Side chains at the interface of a minibinder and a DUF2690 protein

The target was a DUF2690 domain-containing protein from Nonomuraea, possibly a single domain of it. Its site combined nonpolar strand residues, a pair of loop histidines and a helical patch bearing an aspartate.

Target sequence: MSVRDIATGLVVAALLSGPHPAMAAAVEAPPCTGAGCFNKDPLTTGCDKDARPIAEVWFRDRLLQGYYSPSCKAKWATVIGAPLDRRIYVRTNNGSPLFENMVHHVAWTKMVDGTRPAEACFENTSVCARPTVGQALF

Starting binder, 63 residues: MSMKEMIKKIIESLEEFLKFLDNFEEEKKKNKEDKLSEEEKEEIKDIKFAIYEFIRFLMRLLQ

A model of the two together, with the target as the first chain:
């Protein structure tokens, strides 16, 4: 029995079956969209539920990823790995950066308008996430 | 103790385990006689990723 099997079992245990009942309910509008998501938290809004990483970069064994939510049309940065006395940020081209400290092994910024090109970087470096293979511009 | 406080303690414990894994990898780099194999490195990476995802899930519950 590998350690991977044990960890996988723990993560999967909370998964629920069935989608929403096929009710007459209208398609639920996203909590925000595009520029309306600026400076909002991707977890609190639920925009992270359909989000996927579309850009990434390694820096000193930390992984910085640029995330995109299709439903919210929003982008943000996540970083995973050992804490580092440094911030990460996300911004649209010419937009104000949104920062986050790397005080825990998992951190993420607030969102920016995902209909525009963005960058996700380690502060005070030239290290920025690049589109992953097969992905469009971040 | 509330459910939120319990979830926070679980996150803290997972963070401490991640610190243990970080230190374990560091010590193996220093010990020339007992270096991690490529398979062992991959297993630790998989464990860390599973833990990162679980922490994200728990943080959502705190919202």
């Amino acid at each position: 029995m590998s350690v991977r099997d044990i960890a996988t079992g723990l993560v999967v245990a909370a998964l629920l079956s069935g989608p929403h009942p096929a009710m007459a309910a209208a398609v639920e509008a996203p909590p925000c969209t595009g520029a309306g998501c600026f400076n909002k938290d991707p977890l609190t809004t639920g925009c992270d539920k359909d989000a996927r990483p579309i850009a990434e970069v390694w820096f000193r064994d930390r992984l910085l990823q640029g995330y995109y939510s299709p439903s919210c049309k929003a982008k943000w940065a996540t970083v995973i790995g050992a804490p580092l006395d440094r911030r990460i940020y996300v911004r649209t081209n010419n937009g104000s950066p949104l920062f986050e400290n790397m005080v825990h092994h998992v951190a993420w910024t607030k969102m920016v308008d995902g209909t525009r090109p963005a960058e996700a970087c380690f502060e005070n470096t030239s290290v920025c996430a690049r589109p992953t293979v097969g992905q469009a511009l971040f | 103790m509330s459910m939120k406080e319990m979830i926070k303690k679980i996150i803290e414990s997972l963070e401490e385990f991640l610190k243990f894994l970080d230190n374990f990898e560091e010590e193996k780099k220093k010990n020339k006689e007992d270096k991690l194999s490529e398979e062992e490195k991959e297993e630790i990476k998989d464990i860390k990723f599973a833990i990162y995802e679980f922490i994200r899930f728990l943080m959502r519950l705190l919202q």

Structures and outcomes alike were computed, not measured, so every binding effect is a prediction.

At the start, Glu15, Leu18 and Asp22 on the binder's first helix gathered around target His105. On the second helix, Phe49, Tyr52, Ile55 and Met59 covered a surface including target Ile80, Val106 and Trp108, while Arg56 and Arg60 formed salt bridges with target Asp48. Every replacement was made in the best binder so far, called the parent.

Introducing Tyr52→His was predicted to lower affinity sharply. The tyrosine had rested against target Ile80 and Val106, and with histidine the binder could not be placed reliably. A smaller, more polar ring probably covered those nonpolar side chains poorly.

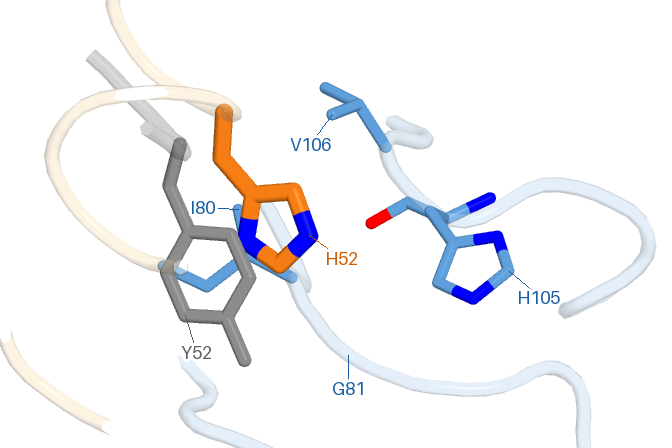
Tyr52→His near target Ile80, His105 and Val106, with the old side chain gray, the new one orange and target residues blue. Here and below, any dashes link polar atoms that lie close in one sampled model; the text counts only contacts that most of the models share.

For Phe49→Met with Met59→Ile, predicted binding was higher, and this design became the parent. Met49 kept target Ile80 but gave up Leu63, while Ile59 kept target Trp108 and added Leu43. Binder Gln63 lost its contact with target Thr44. The branched isoleucine may have fitted better, but neither replacement was tested alone.

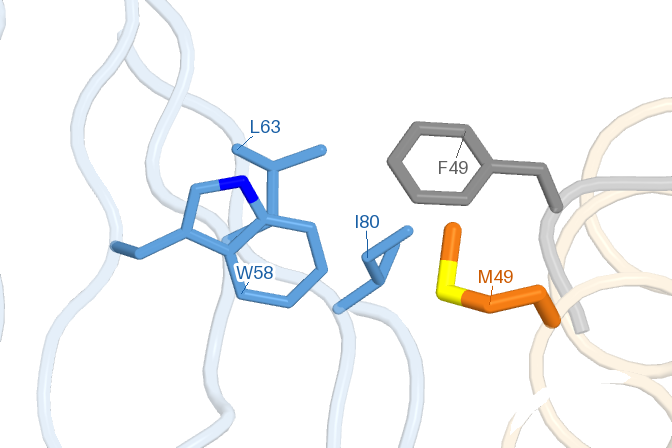
Phe49→Met beside target Trp58, Leu63 and Ile80.

The design combining Leu18→His, Asp22→Lys and Phe54→Leu was expected to lose much of its affinity, and no dependable complex emerged. Leu18 had packed against target His105 and Asp22 had hydrogen-bonded to it, whereas Phe54 on the second helix had no lasting target contact. Added polarity and a reversed charge beside the histidine were plausible causes.

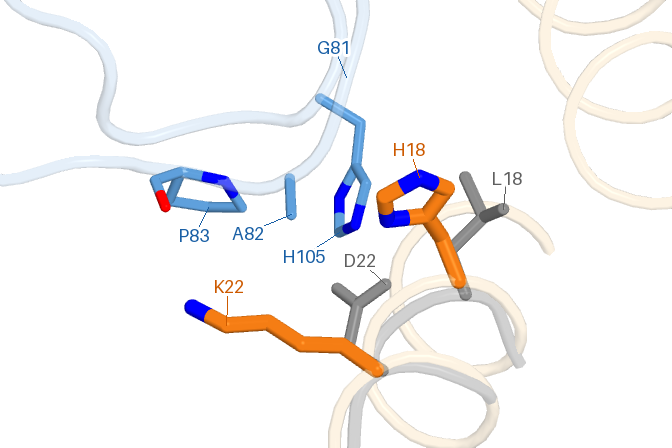
Leu18→His and Asp22→Lys, overlaid on the parent's pose near target Ala82, Pro83 and His105.

The next design carried Glu15→His, Asp22→Val and Asp46→Ile. The computed outcome was a steep decline, with the binder's position uncertain. Glu15 had hydrogen-bonded to the backbone and side chain of target His105, also Asp22's partner. Losing both carboxylates probably mattered more than changing Asp46, a second-helix residue outside the interface.

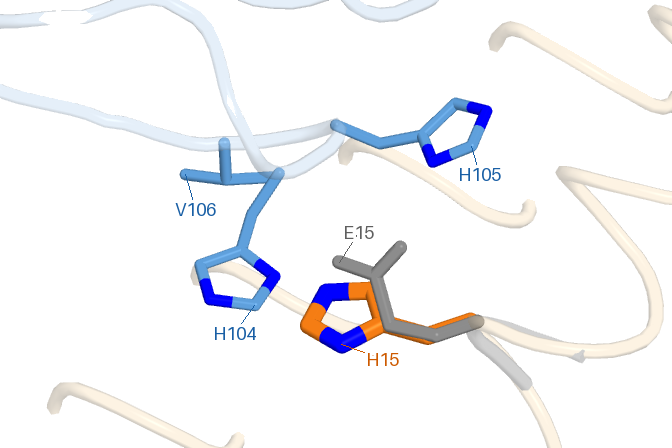
Glu15→His, overlaid on the parent's pose beside target His104, His105 and Val106.

Introducing Lys30→Asn kept predicted affinity about the same, and the parent was retained. Neither side chain at this first-helix position engaged the target steadily, which likely explained the tolerance.

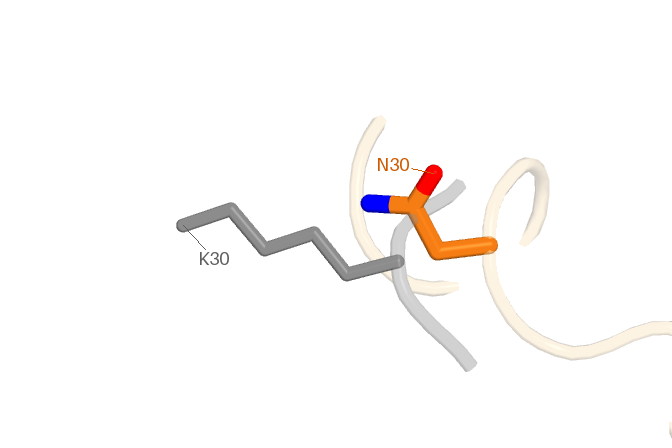
Lys30→Asn, with no target residue near enough to draw.

For Asp22→Asn with Glu53→Arg, modeled binding was far lower, with no clear bound arrangement. Asparagine preserved the size of Asp22 but removed its charge beside target His105. Glu53 on the second helix had no regular target partner, although reversing its charge could also have contributed.

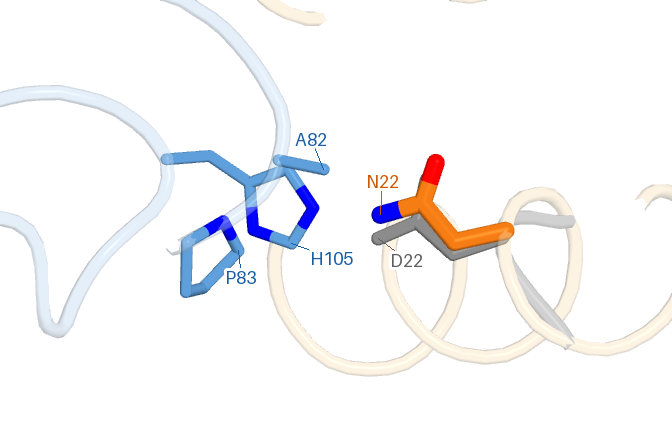
Asp22→Asn, superimposed on the parent's pose near target Ala82, Pro83 and His105.

The Glu15→Asp design was predicted to lose a great deal of affinity and could not be positioned with confidence. Aspartate kept the charge but was a methylene shorter. In this parent's setting, it may have been unable to reproduce the glutamate's hydrogen bonds to target His105.

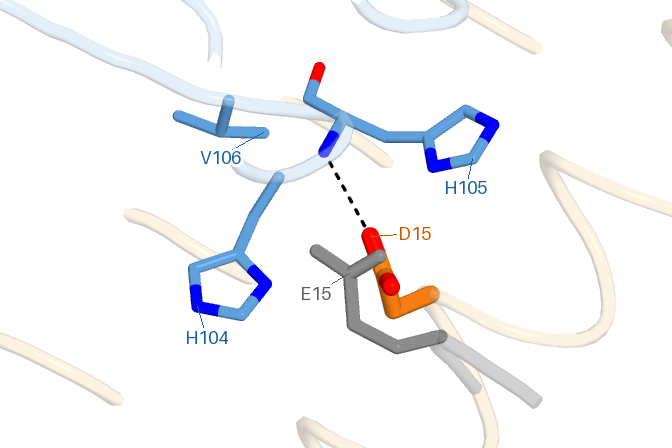
Glu15→Asp beside target His104, His105 and Val106.

Asp22→Asn was then paired with Arg56→Val. The prediction was a large decline, without a trustworthy complex. In this parent, Arg56 had hydrogen-bonded to target Gln65 and Tyr67, which a valine side chain could not do. Both designs containing Asn22 had now fared badly, casting suspicion on the lost charge near target His105 without isolating it.

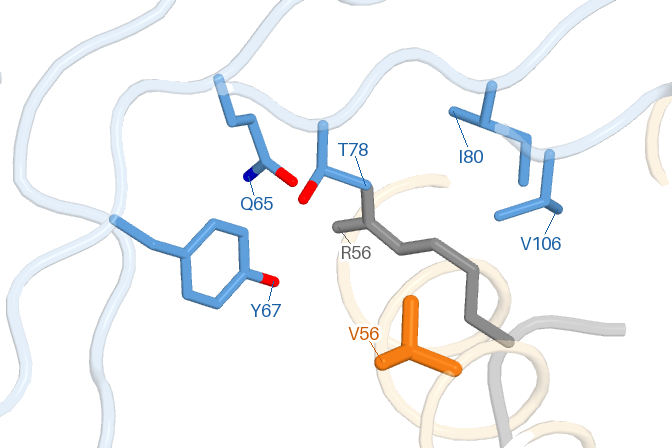
Arg56→Val among target Gln65, Tyr67, Ile80 and Val106.

Introducing Leu18→Ile greatly lowered computed affinity and left the binding geometry unresolved. Leucine had lain against target His105. Isoleucine offered the same size and nonpolar character but branched nearer the backbone, suggesting that this contact depended on shape.

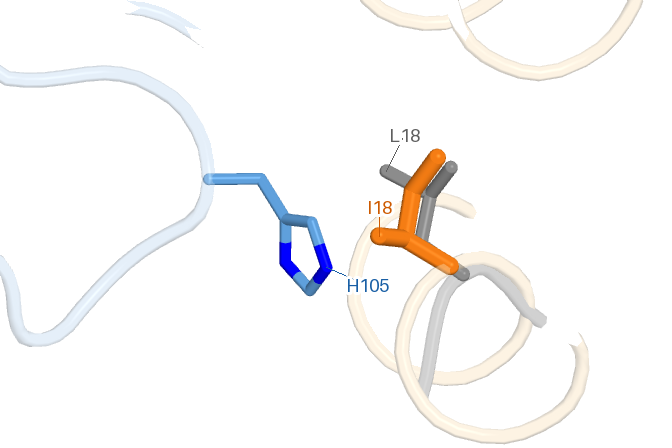
Leu18→Ile, overlaid on the parent's pose beside target His105.

For Arg60→Tyr with Gln63→Trp, predicted binding was much lower, and no convincing placement was found. In the parent, Arg60 had only grazed target Asp48, and Gln63, at the binder's tail, had leaned on target Leu43. Bulky rings may have fitted this helical patch poorly, or the positive charge may have been missed.

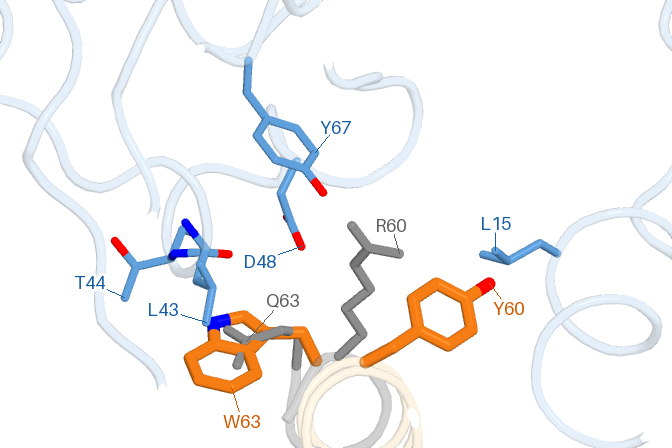
Arg60→Tyr and Gln63→Trp, superimposed on the parent's pose near target Leu43, Thr44 and Asp48.

The design with Glu15→Ile, Asp46→Ala and Ala50→Leu was expected to lose affinity heavily, and its orientation on the target was uncertain. Second-helix positions 46 and 50 had made no persistent target contact. The likeliest cause was therefore Ile15, whose side chain could not hydrogen-bond to target His105.

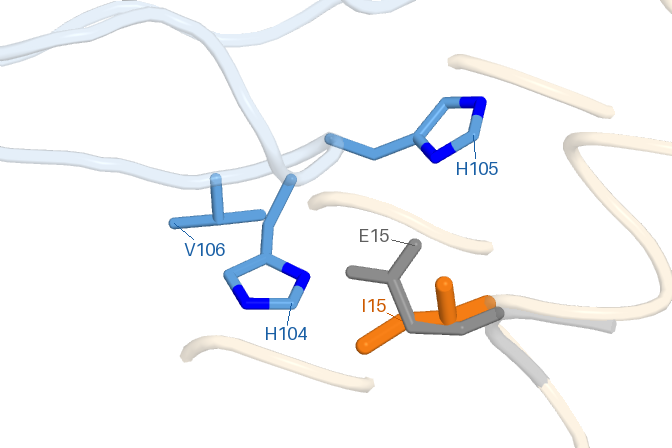
Glu15→Ile, overlaid on the parent's pose near target His104, His105 and Val106.

Met3→Ile, Glu15→Asp and Lys19→Asp were made together on the first helix. The predicted outcome was an improvement, and this design became the parent. Asp15 kept the hydrogen bonds to target His105, gained one to His104, and packed against His104 instead of His105. Asp19 only brushed target Pro83 and His105, much as the lysine had brushed His105, and position 3 stayed outside the interface.

Glu15→Asp alone had been strongly unfavorable, so its effect depended on its companions. Position 19, a helical turn away, was the likelier influence, perhaps because a more negative surface suited the histidines, but no design separated it from Ile3.

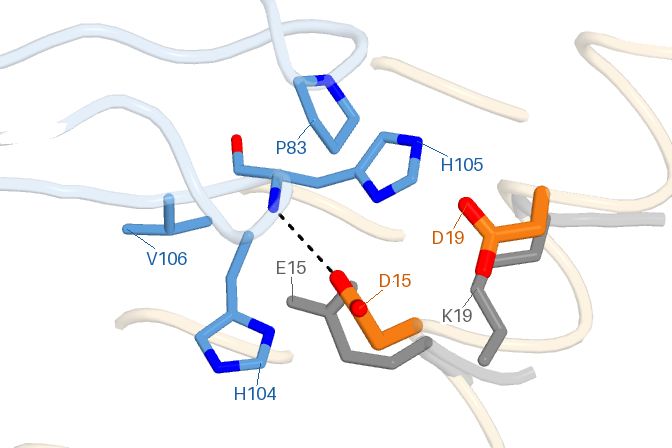
Glu15→Asp and Lys19→Asp near target Pro83, His104 and His105.

Introducing Arg56→Ile raised predicted affinity and gave a new parent. The arginine's hydrogen bond to target Tyr67 was exchanged for packing against target Val106. The binder shifted, and its Ile59 lost touch with target Leu43. A compact nonpolar group on the strand surface was apparently worth more than the contacts surrendered.

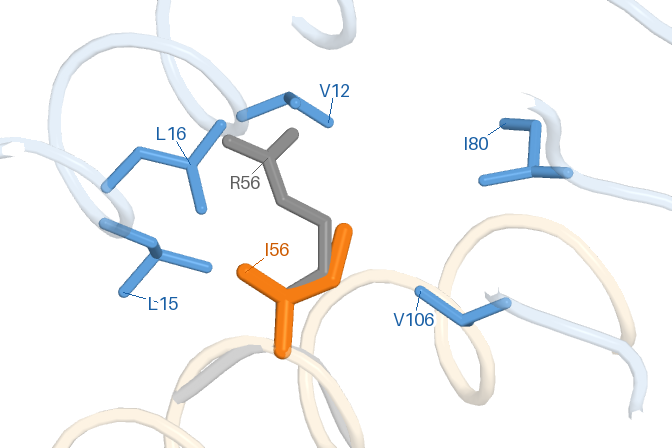
Arg56→Ile near target Leu15, Ile80 and Val106, with the old binder overlaid on the new pose.

For Asp15→Leu with Gln63→His, computed binding was far lower, with no reliable bound structure. Leucine could not supply the aspartate's hydrogen bonds to target His104 and His105. That seemed the main loss, although disturbing Gln63's contact with target Leu43 may have added to it.

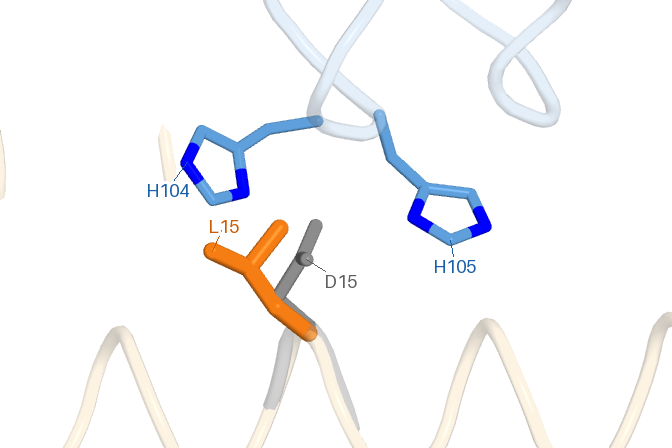
Asp15→Leu, superimposed on the parent's pose beside target His104 and His105.

The design pairing Asp46→Asn with Ile56→Leu was predicted to lose much of the parent's affinity. The binder moved, yet Leu56 still met target Val106 and position 46 still had no steady partner. These contacts did not explain so large a drop.

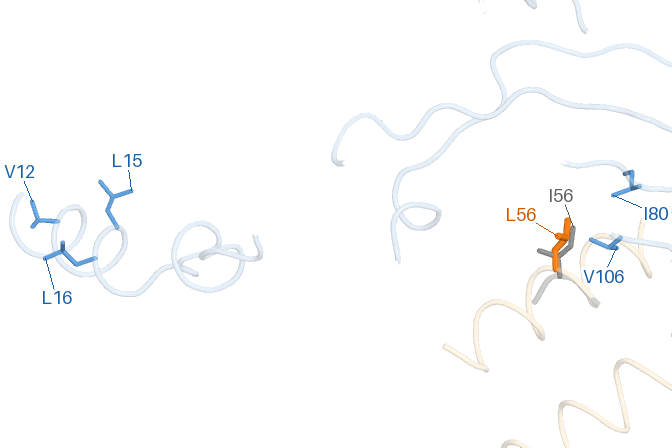
Ile56→Leu among target Val12, Leu15, Leu16, Ile80 and Val106.

Another design combined Asp15→Leu, Glu53→Tyr and Ile59→Phe. The modeled outcome was a severe decline, and the complex was poorly defined. The carboxylate serving target His104 and His105 was again removed, and phenylalanine may have crowded target Trp108, where Ile59 had sat. Glu53 had no stable target contact to lose.

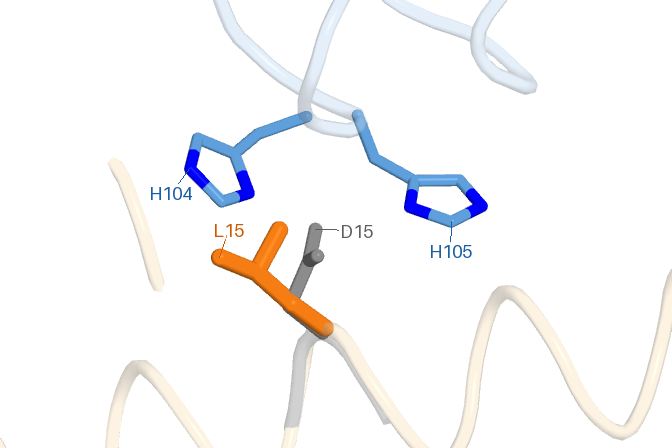
Asp15→Leu from this design, overlaid on the parent's pose near target His104 and His105.

Introducing Asp22→Glu and Glu53→Phe sharply lowered expected affinity. Glu22 retained the aspartate's packing against target Ala82 and hydrogen bond to His105, and added packing against that histidine, while Phe53 skimmed target Ile80. However, the binder shifted and its Asp15 no longer packed against target His104. The longer acid may have displaced the helix, though the contacts explained the loss only partly.

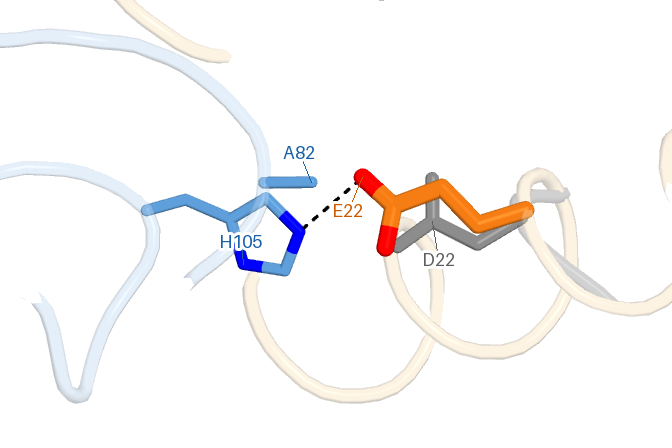
Asp22→Glu beside target Ala82 and His105, with the old binder overlaid on the new pose.

For Asp22→Glu, Met49→Glu and Phe57→Arg, predicted binding was far lower, and no placement was credible. Besides lengthening the acid near target His105, this design put a charge where Met49 had covered target Ile80, probably a costly mismatch. Phe57 had no steady target contact but might have supported the binder's own second helix.

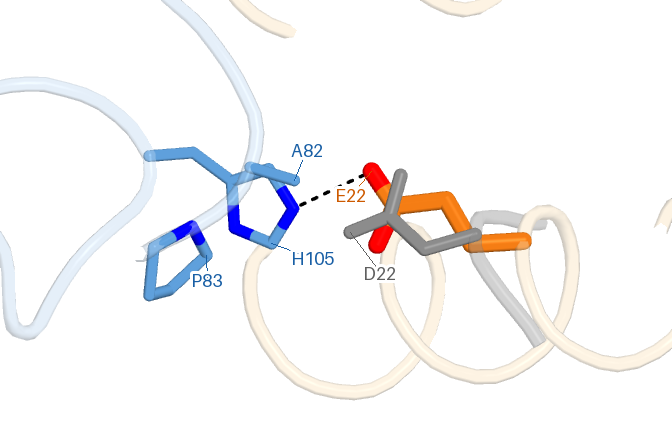
Asp22→Glu near target Ala82, Pro83 and His105.

The Glu53→Gln design was expected to keep roughly the affinity of the parent, which was retained. The binder shifted, but neither residue held on to the target, suggesting that this negative charge was dispensable.

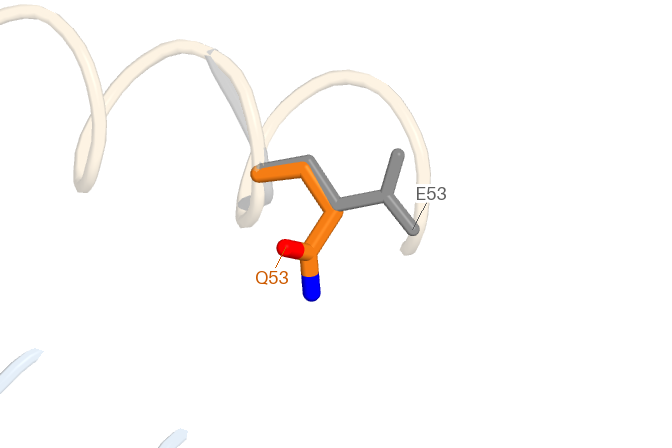
Glu53→Gln, with the old binder overlaid on the new pose and no target residue near enough to draw.

The best design overall carried Met3→Ile, Glu15→Asp, Lys19→Asp, Phe49→Met, Arg56→Ile and Met59→Ile. It was predicted to bind far better than the starting binder, with a confidently modeled interface.

Final sequence: MSIKEMIKKIIESLDEFLDFLDNFEEEKKKNKEDKLSEEEKEEIKDIKMAIYEFIIFLIRLLQ

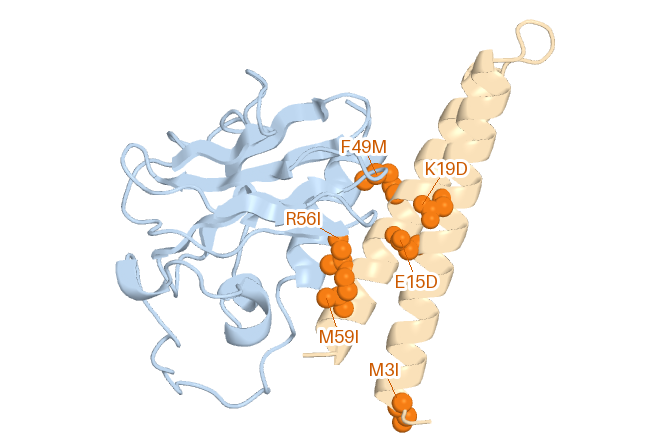
The whole final complex, with the target pale blue, the binder pale orange and side chains that differ from the start as orange spheres.

The predictions favored a first helix that presented carboxylates and a well-shaped nonpolar group to the target's histidine loop. Asp15 hydrogen-bonded to target His104 and His105, while Leu18 packed against His105 and Asp22 hydrogen-bonded to it. Asp15 was favored only in the company of Ile3 and Asp19; without them, glutamate did much better.

On the second helix, the predictions favored largely nonpolar coverage: Met49 and Tyr52 on target Ile80, Ile55 and Ile56 on target Val106, and Ile59 on target Trp108. At the far end, Arg60 formed a salt bridge with target Asp48 and Gln63 rested on target Leu43. Binder positions 30 and 53 tolerated neutral amides.

The clearest replacements to avoid were histidine at 52 and isoleucine at 18, each predicted to be very damaging alone. With less certainty, because they came in combinations, the predictions also disfavored removing the acid at 15, replacing Asp22, a charge at 49, leucine or valine at 56, and aromatic rings at 59, 60 and 63.